# Fitting a minibinder to the edge of a β-sheet

An exposed β-strand poses a double chemical problem. A partner must line up with its backbone hydrogen-bonding groups while also accommodating the side chains around it. Here the target is an archaeal cytidyltransferase-like domain-containing protein, whose largely hydrophobic strand lies beside a helix bearing both acidic and basic residues.

Target sequence: MSRSARPYKLVALGGTFDALHVGHRQLLSEAFKLGDIVLIGVTSDRLVTTLHKKHEVRSFSSRVRDLNRYLETQRWLSRARVTELSEPFGPAARRRKLQALIVSKNTLASGRELNRLRKQNGLQPLDILVVGLLNAADGKPISTTRVRKGEIDLHGRVLRTRS

Starting binder, 67 residues: MLIPFKDYTVEVGATAYHEDKGEAKNFFKIFNSEGKQIFPMQELRHPASTSEREIIRLILAEADKLL

Co-folded model of the target and the binder:
């Protein structure tokens, strides 16, 4: 028997990945720490329209190109399986070998809905890995808004206003 | 999350919830003062209702047993 250094063979996460904010990078980092292979679902252009997004979202091809470039810089690309989502859960509702889903606190409910769907399909529920135990040094949550405002860095350290 | 503990650093990862069992687990790593990981990734199981503060306390207690 070969031993895996990681607790899961196949984990998943999904999203639009329009810009790789610190939140996306945190989710990806946890996925690649915990899974041998990471299934990454990227919303199709059609699905983005169906989700009633009010902001302009870059094309699927552009979003995937940037994602693949980031995965390559992290040396994760060979362990990634990027797929297009034409429906909210895509293949995760039917993929028997999938073991875990990486979510944020804000998307935990979607993960539980996916497990209900998997149960209806006769599949085992996924472990739901919630990324959000981490807070910034000031005890407040790490968020994309806070990074953009210059309040914290990518690791949640509070940035000084004077240097 | 990186937590100093004695001369070591403990890295606490995401919380994994196992649906329908009321259980969860956390993965963690221990690094020495030189930044070297000194054990395989560790796992702590706990009730899903366990607070973040208590999870950290339990992880540090488990790290203490290993060290």
């Amino acid at each position: 028997m070969s031993r895996s250094a990681r607790p899961y063979k196949l984990v998943a996460l999904g999203g639009t990945f329009d810009a790789l904010h610190v939140g996306h990078r945190q989710l990806l980092s946890e996925a690649f720490k915990l899974g041998d292979i990471v299934l990454i679902g990227v919303t199709s252009d059609r699905l983005v329209t169906t989700l009633h997004k009010k902001h302009e979202v870059r094309s699927f091809s552009s979003r995937v190109r940037d994602l693949n470039r980031y995965l390559e810089t992290q040396r994760w690309l060979s362990r990634a399986r990027v797929t297009e989502l034409s429906e909210p859960f895509g293949p995760a509702a039917r993929r028997r070998k999938l073991q875990a889903l990486i979510v944020s606190k804000n998307t935990l409910a979607s993960g539980r809905e996916l497990n209900r769907l998997r149960k209806q399909n006769g599949l085992q529920p996924l472990d739901i890995l919630v990324v959000g135990l981490l807070n910034a040094a000031d005890g407040k949550p790490i968020s994309t808004t806070r990074v953009r405002k210059g309040e914290i860095d990518l690791h949640g350290r509070v940035l000084r206003t004077r240097s | 999350m990186l937590i100093p503990f004695k001369d070591y650093t403990v890295e606490v990862g995401a919380t994994a919830y196992h649906e329908d069992k009321g259980e969860a687990k956390n993965f963690f790593k221990i690094f020495n003062s030189e930044g070297k990981q000194i054990f395989p990734m560790q796992e702590l199981r706990h009730p899903a209702s366990t607070s973040e503060r208590e999870i950290i306390r339990l992880i540090l207690a488990e790290a203490d047993k290993l060290l």

All structures here are computed, and every verdict on binding comes from a prediction about the interface rather than a measurement.

At the start, binder T15 and Y17, on the second strand, pair with the backbone of target V130 and I128. Binder E11 forms a salt bridge with target K33. Each design is made from, and compared with, the best design so far, and replacements always refer to the binder.

## The pairing strand and its neighbours

Problem: Binder M1 rests on target L134, A16 on target L129, and loop residue E19 on target P125. How does the M1Q, A16M, E19S design compare with the start in affinity?

Solution: It is predicted to fall far short, with no reliable binding pose. Methionine may crowd the paired strands, though any of the replacements could be responsible.

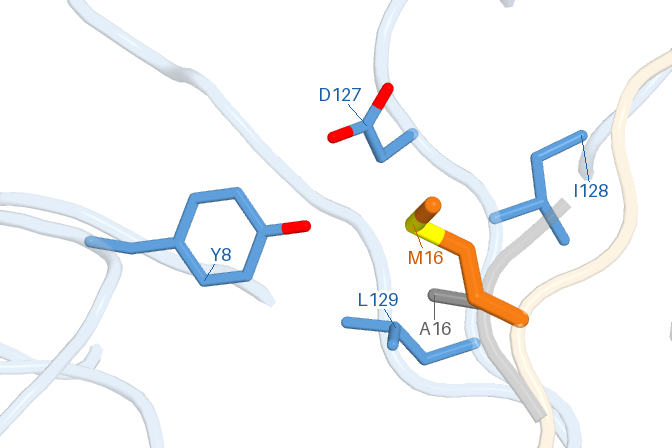
A16M beside target Y8 and D127 to L129, with the old side chain gray, the new one orange and target residues blue. Dashes in these pictures mark polar contacts in a single prediction; only those that persist from model to model count as bonds in the text.

Problem: On the binder's third strand, K25 pairs with target D127 and F27 nestles against target P7, Y8 and L34. Helix residue E52 grazes target L133 and N135. What affinity change is expected from K25F, F27W and E52Q?

Solution: A large decrease, and the binder cannot be placed confidently. Removing a salt bridge while enlarging a well-seated ring is a plausible cause.

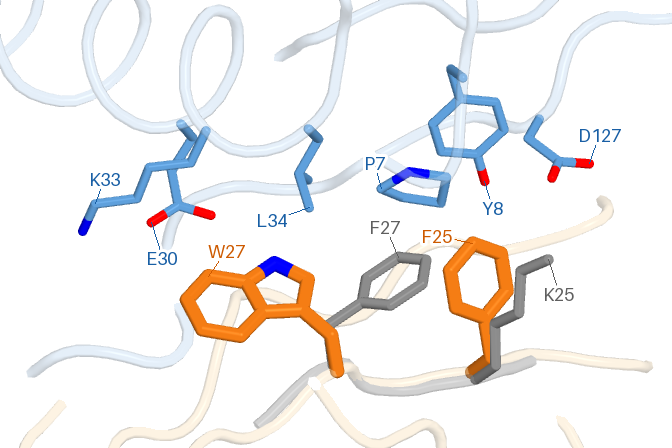
F27W and K25F, overlaid on the earlier pose, near target P7, Y8, L34 and D127.

Problem: Neither third-strand K29 nor loop residue F39 keeps steady contact with the target. Do K29R and F39L make the binder stickier?

Solution: Yes, stickier in the prediction, and both carry forward. R29 lies against target K33 despite their like charges, binder M41 also reaches K33, and L39 makes no lasting contact. The added packing may outweigh the repulsion.

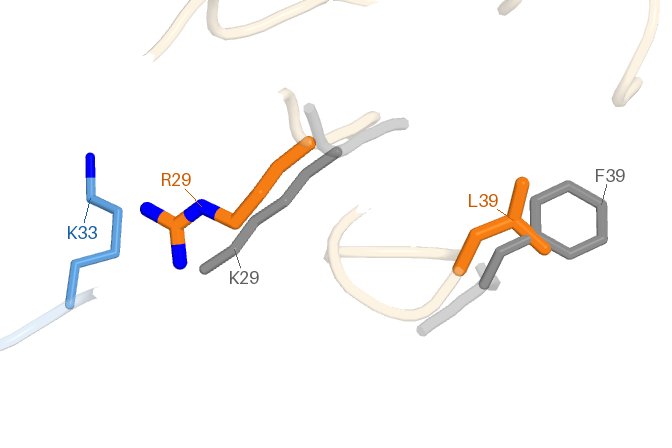
K29R and F39L with target K33.

Problem: On the pairing strand, A14 hydrogen-bonds through its backbone to target E30 and touches target L129 and V131. Y17 pairs with target I128 and covers V130, while R29 meets target K33. Do A14M, Y17K and R29D improve binding?

Solution: No, predicted binding declines sharply, leaving no dependable pose. Crowding at position 14 or loss of the tyrosine's packing could explain it.

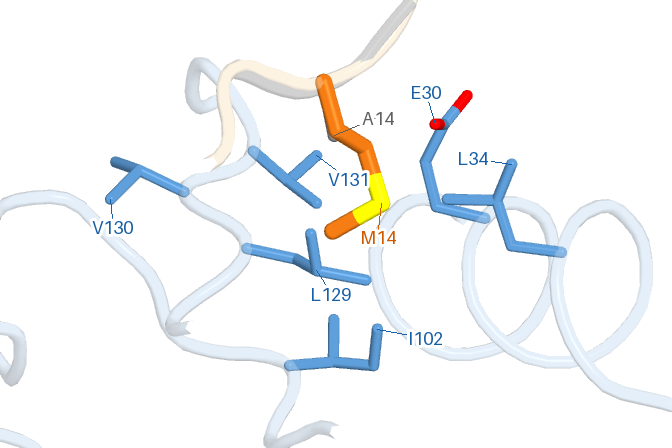
A14M, overlaid on the earlier pose, among target E30, L34, L129 and V131.

Problem: Binder A14 sits against target L129 and V131, and F27 against target P7, Y8 and L34. Does combining A14T with F27I favour or disfavour binding?

Solution: It strongly disfavours modelled binding, and no convincing complex emerges. Both new side chains branch next to the backbone, and may fit poorly where a methyl group and a flat ring sat.

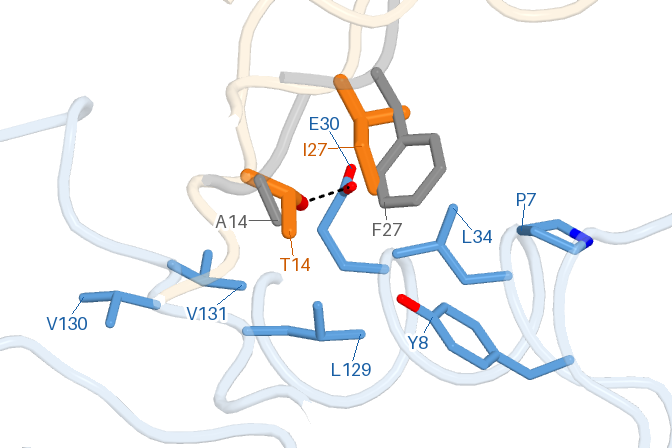
A14T and F27I with target P7, Y8, E30, L34 and L129.

Problem: Binder A14 bonds to target E30, loop residue H18 bonds to target D127, and F27 covers the patch around target L34. Do A14D, H18N and F27Q make a better or a worse binder?

Solution: A far worse one is predicted, with its position uncertain. Aspartate probably meets repulsion from target E30, and glutamine offers a polar amide to a greasy surface.

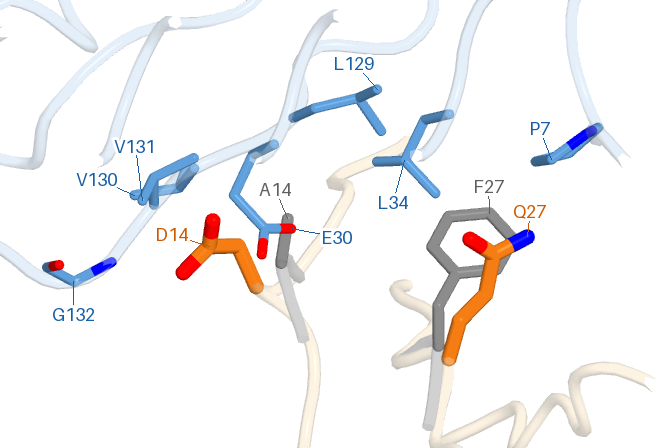
A14D and F27Q, overlaid on the earlier pose, near target P7, E30, L34 and L129.

## The loops and the centre of the interface

Problem: Binder H18 hydrogen-bonds to target D127, while G22 in the same loop has no steady partner. How does the H18R, G22E design compare with the best design so far?

Solution: It is predicted to outperform it, and both replacements stay. R18 forms a salt bridge with target D127 and leans on P125, while E22 remains unengaged. As the pose shifts, binder E52 pairs with target K105 and M41 leaves target K33. The new charge pairs probably help.

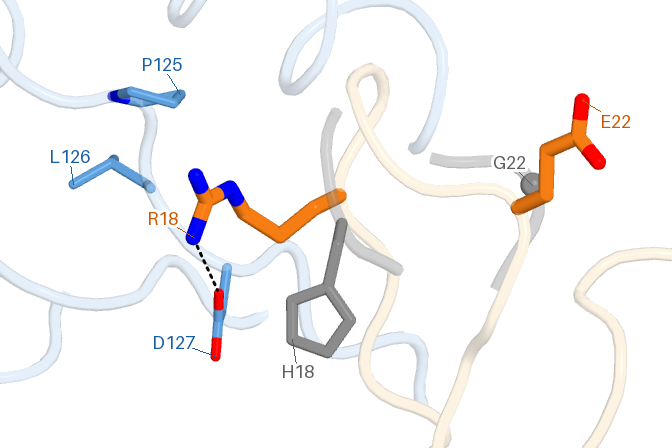
H18R and G22E with target P125, L126 and D127.

Problem: Binder G13 brushes target E30, A14 bonds to that glutamate and touches target L129, and A16 skims target Y8, I128 and L129. What affinity change is expected from G13E, A14I and A16Y?

Solution: A large decrease, without a trustworthy pose. The added bulk may hold the strands apart, and E13 may repel target E30.

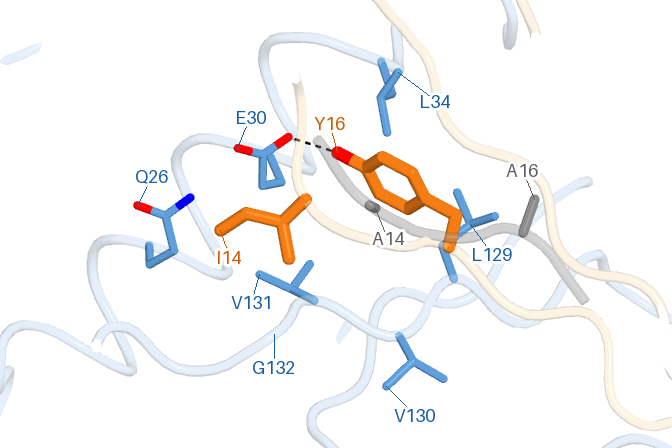
A14I and A16Y near target E30, L34 and L129 to V131.

Problem: Binder loop residue M41 touches target L34, while strand residues L2 and V12 lack steady target contacts. Do L2K, V12I and M41E make the binder stickier?

Solution: Yes, it is computed to be stickier, and all three carry forward. E41 still touches target L34 but approaches the like-charged E30, while K2 and I12 stay off the interface. In the shifted pose, binder R29 gains a salt bridge to target E30, which may offset that repulsion.

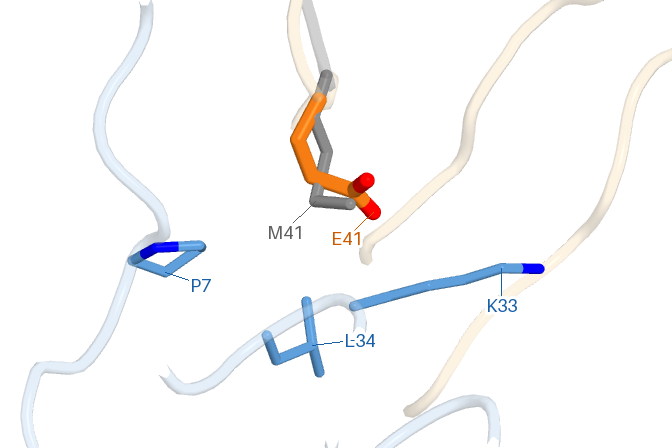
M41E beside target P7, K33 and L34.

Problem: Binder A14 lies against target E30 and L129, and T15 pairs with the backbone of target V130. Do A14I and T15V improve binding?

Solution: No, predicted binding declines steeply. The binder shifts, I14 additionally reaches target L34 and V131, and V15 keeps its backbone bond while touching target L133. These contacts do not explain the loss.

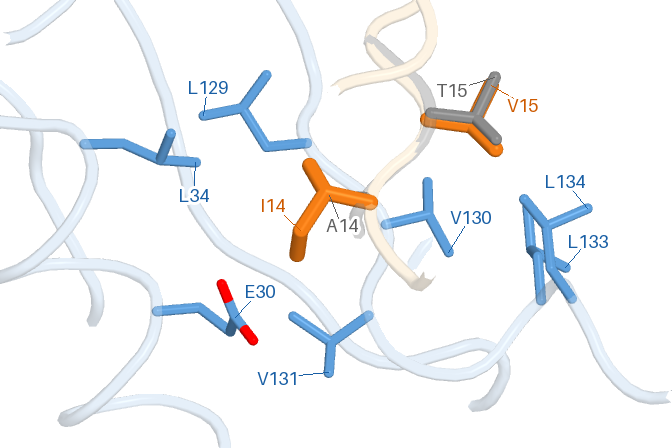
A14I and T15V in the new pose, old binder overlaid, with target E30, L34, V130 and L133.

Problem: Binder A14 touches target E30 and L129, and loop residue P40 just reaches target S4. Does combining A14V with P40S favour or disfavour binding?

Solution: It disfavours predicted binding. V14 adds contacts with target L34, V130 and V131, and S40 remains marginal. Binder E41 gains target P7, but E52 loses its salt bridge to target K105, so the shift in pose may cost more than it gains.

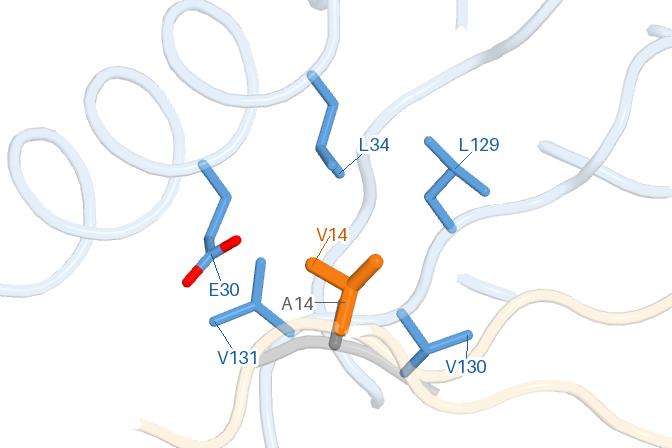
A14V in the new pose, old binder overlaid, with target E30, L34 and L129 to V131.

Problem: Binder A14 rests on target E30 and L129, and F27 on target P7, Y8 and L34. Do A14G and F27T make a better or a worse binder?

Solution: A much worse one in the model, with no settled pose. Both replacements remove nonpolar surface, and glycine may also loosen the strand.

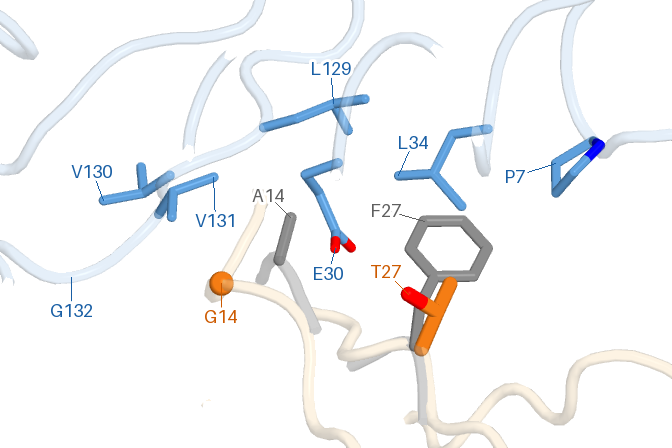
A14G and F27T, overlaid on the earlier pose, near target P7, E30, L34 and L129.

Problem: Binder A16 only skims target Y8, I128 and L129, and E19 grazes target N115 and P125. How does the A16L, E19W design compare with the best design so far?

Solution: Its predicted affinity falls far short. L16 contacts target D127 and L129, and W19 meets target P125, but the binder moves. E41 replaces E11 as the salt-bridge partner of target K33, A14 loses its bond to target E30, and F27 leaves target P7. Local packing seems to come at the expense of the wider fit.

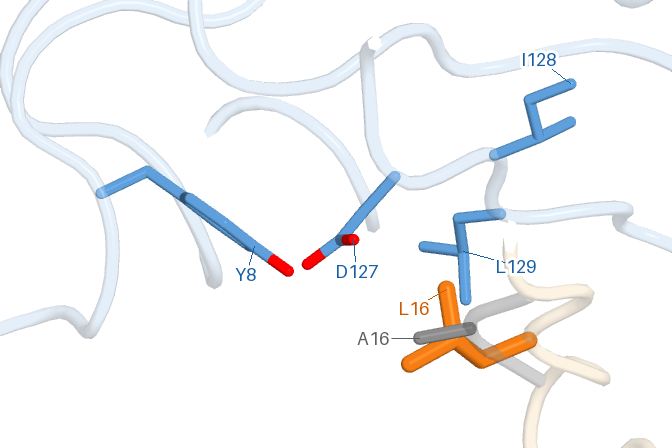
A16L beside target Y8 and D127 to L129.

Problem: Binder A14 touches target E30 and L129, while Y17 pairs with target I128 and covers V130. What affinity change is expected from A14L and Y17W?

Solution: A decrease. In a shifted pose, L14 also reaches target L34, I102, V130 and V131. W17 keeps its backbone bond but trades target V130 for L108, R112 and L134. Leaving V130 may matter, though the contacts give no clear explanation.

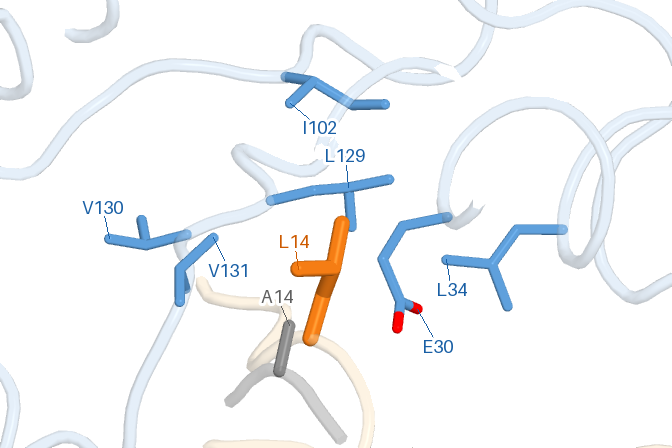
A14L in the new pose, old binder overlaid, with target E30, L34, I102 and L129.

## The polar rim and the strand beside it

Problem: Binder R18 forms a salt bridge with target D127. H46 on the fourth strand and A63 on the helix have no steady target contacts. Do R18N, H46F and A63V make the binder stickier?

Solution: Yes, stickier by prediction, and all three are kept. N18 hydrogen-bonds to target D127 and the backbone of P125. With a shift in pose, binder K21 takes over the salt bridge, E19 and D20 settle on target P125, and E41 leaves target L34. A better-seated loop is a likely reason, although F46 and V63, still off the interface, could act through the fold.

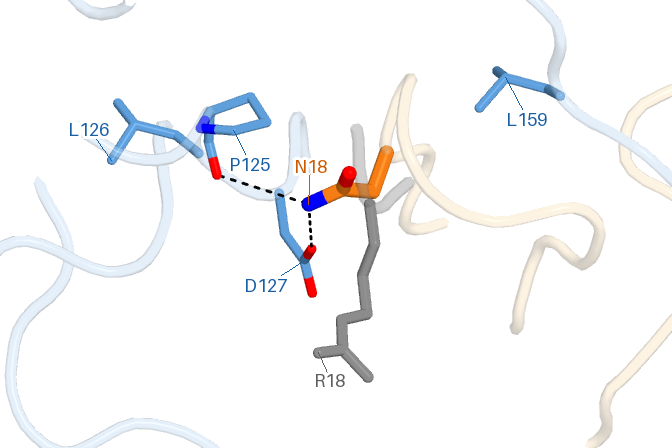
R18N in the new pose, old binder overlaid, with target P125, L126 and D127.

Problem: Binder T15 pairs with target V130, A16 lightly touches target Y8 and D127 to L129, and third-strand E23 has no steady partner. Do T15L, A16I and E23N improve binding?

Solution: No, computed binding declines greatly, and the pose is unresolved. As with other enlargements of A16, obstructed strand pairing is a reasonable guess.

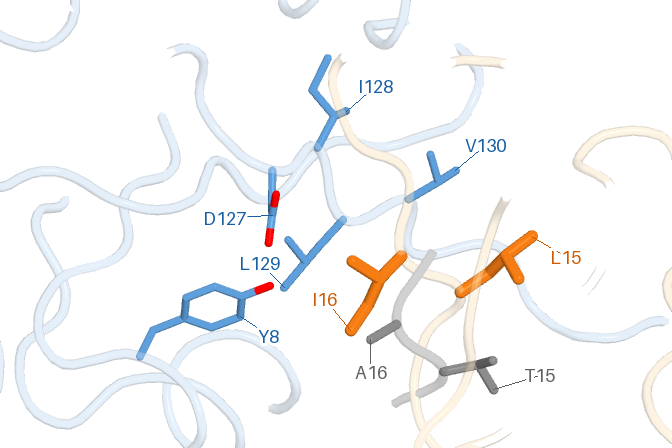
A16I and T15L beside target Y8 and D127 to V130.

Problem: Binder M1 now rests on target L133, G13 brushes target E30, and E52 pairs with target K105. Do M1V, G13K and E52H favour or disfavour binding?

Solution: They heavily disfavour predicted binding, yielding no reliable complex. Histidine lacks the negative charge that suits target K105, and lysine may be hard to accommodate at position 13.

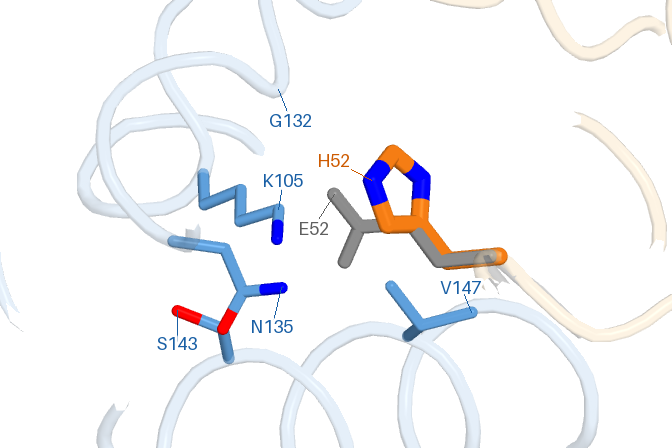
E52H, overlaid on the earlier pose, near target K105 and N135.

Problem: Binder G13 grazes target E30, E19 lies on target P125, and E22 has no steady contact. Do G13D, E19W and E22D make a better or a worse binder?

Solution: A far worse one is expected. D13 pairs with target K33 but sits near the acidic E30, W19 moves to target L108, R112 and I128, and D22 stays unengaged. Binder R29 and K21 lose their salt bridges, while D20 and K25 gain bridges to target K119 and D127. Repulsion and the altered pose may outweigh those gains.

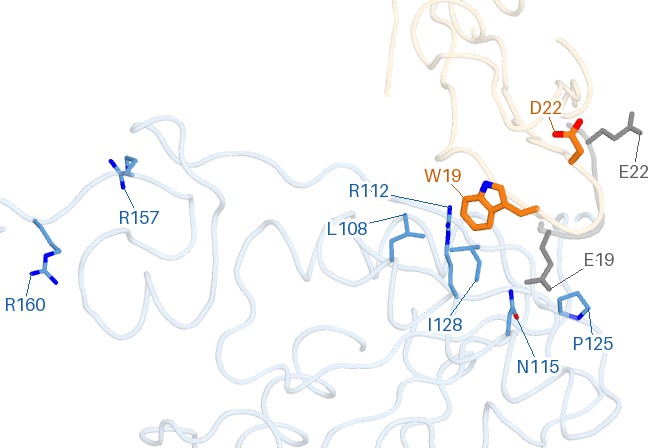
E19W and E22D with target L108, R112, P125 and I128.

Problem: Binder Y17 pairs with target I128 and covers V130, E52 bridges to target K105, and E23 has no steady partner. How does the Y17A, E23K, E52R design compare with the best design so far?

Solution: It is predicted to fall far short, with no credible pose. Alanine removes the ring's packing, and arginine probably turns attraction to target K105 into repulsion.

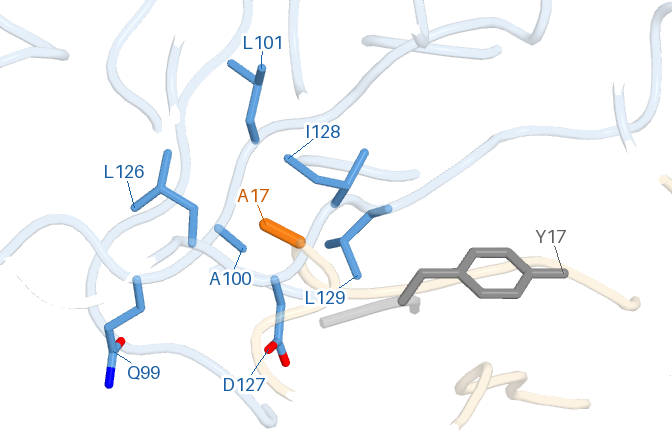
Y17A, overlaid on the earlier pose, near target L126 to L129.

## The whole interface

The best design overall carries L2K, V12I, H18N, G22E, K29R, F39L, M41E, H46F and A63V. It is predicted to bind far better than the start, and its interface is modelled with confidence.

Final sequence: MKIPFKDYTVEIGATAYNEDKEEAKNFFRIFNSEGKQILPEQELRFPASTSEREIIRLILAEVDKLL

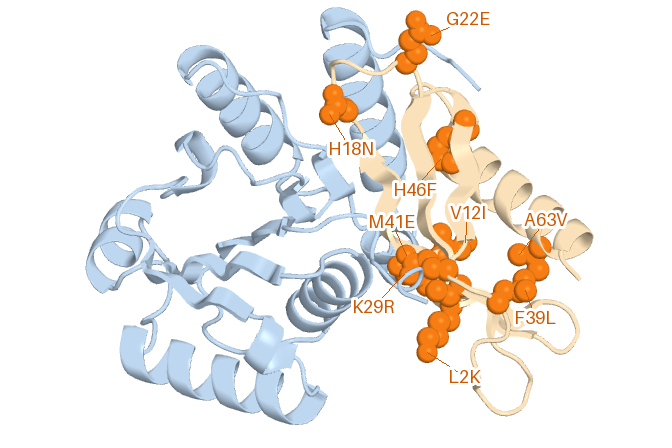
The final complex, with the target pale blue, the binder pale orange and side chains that differ from the start as orange spheres.

Because replacements always come in groups, the preferences of single positions are inferences. The predictions favour a binder strand whose T15 and Y17 pair with target V130 and I128, with glycine at position 13 and alanine at 14 and 16. They also favour Y17 covering target V130 and F27 covering target P7, Y8 and L34.

Around this core, they favour complementary polar groups: binder E11 for target K33, R29 for target E30, E52 for target K105, and N18 with K21 for target D127, while binder E19 and D20 rest on target P125.

The predictions argue against added bulk or charge at binder positions 13, 14 and 16, tryptophan at 19, exchanging the rings at 17 and 27, and giving up the acid at 52. Extra contacts appear to be worth little here when they disturb the fit of the paired strands.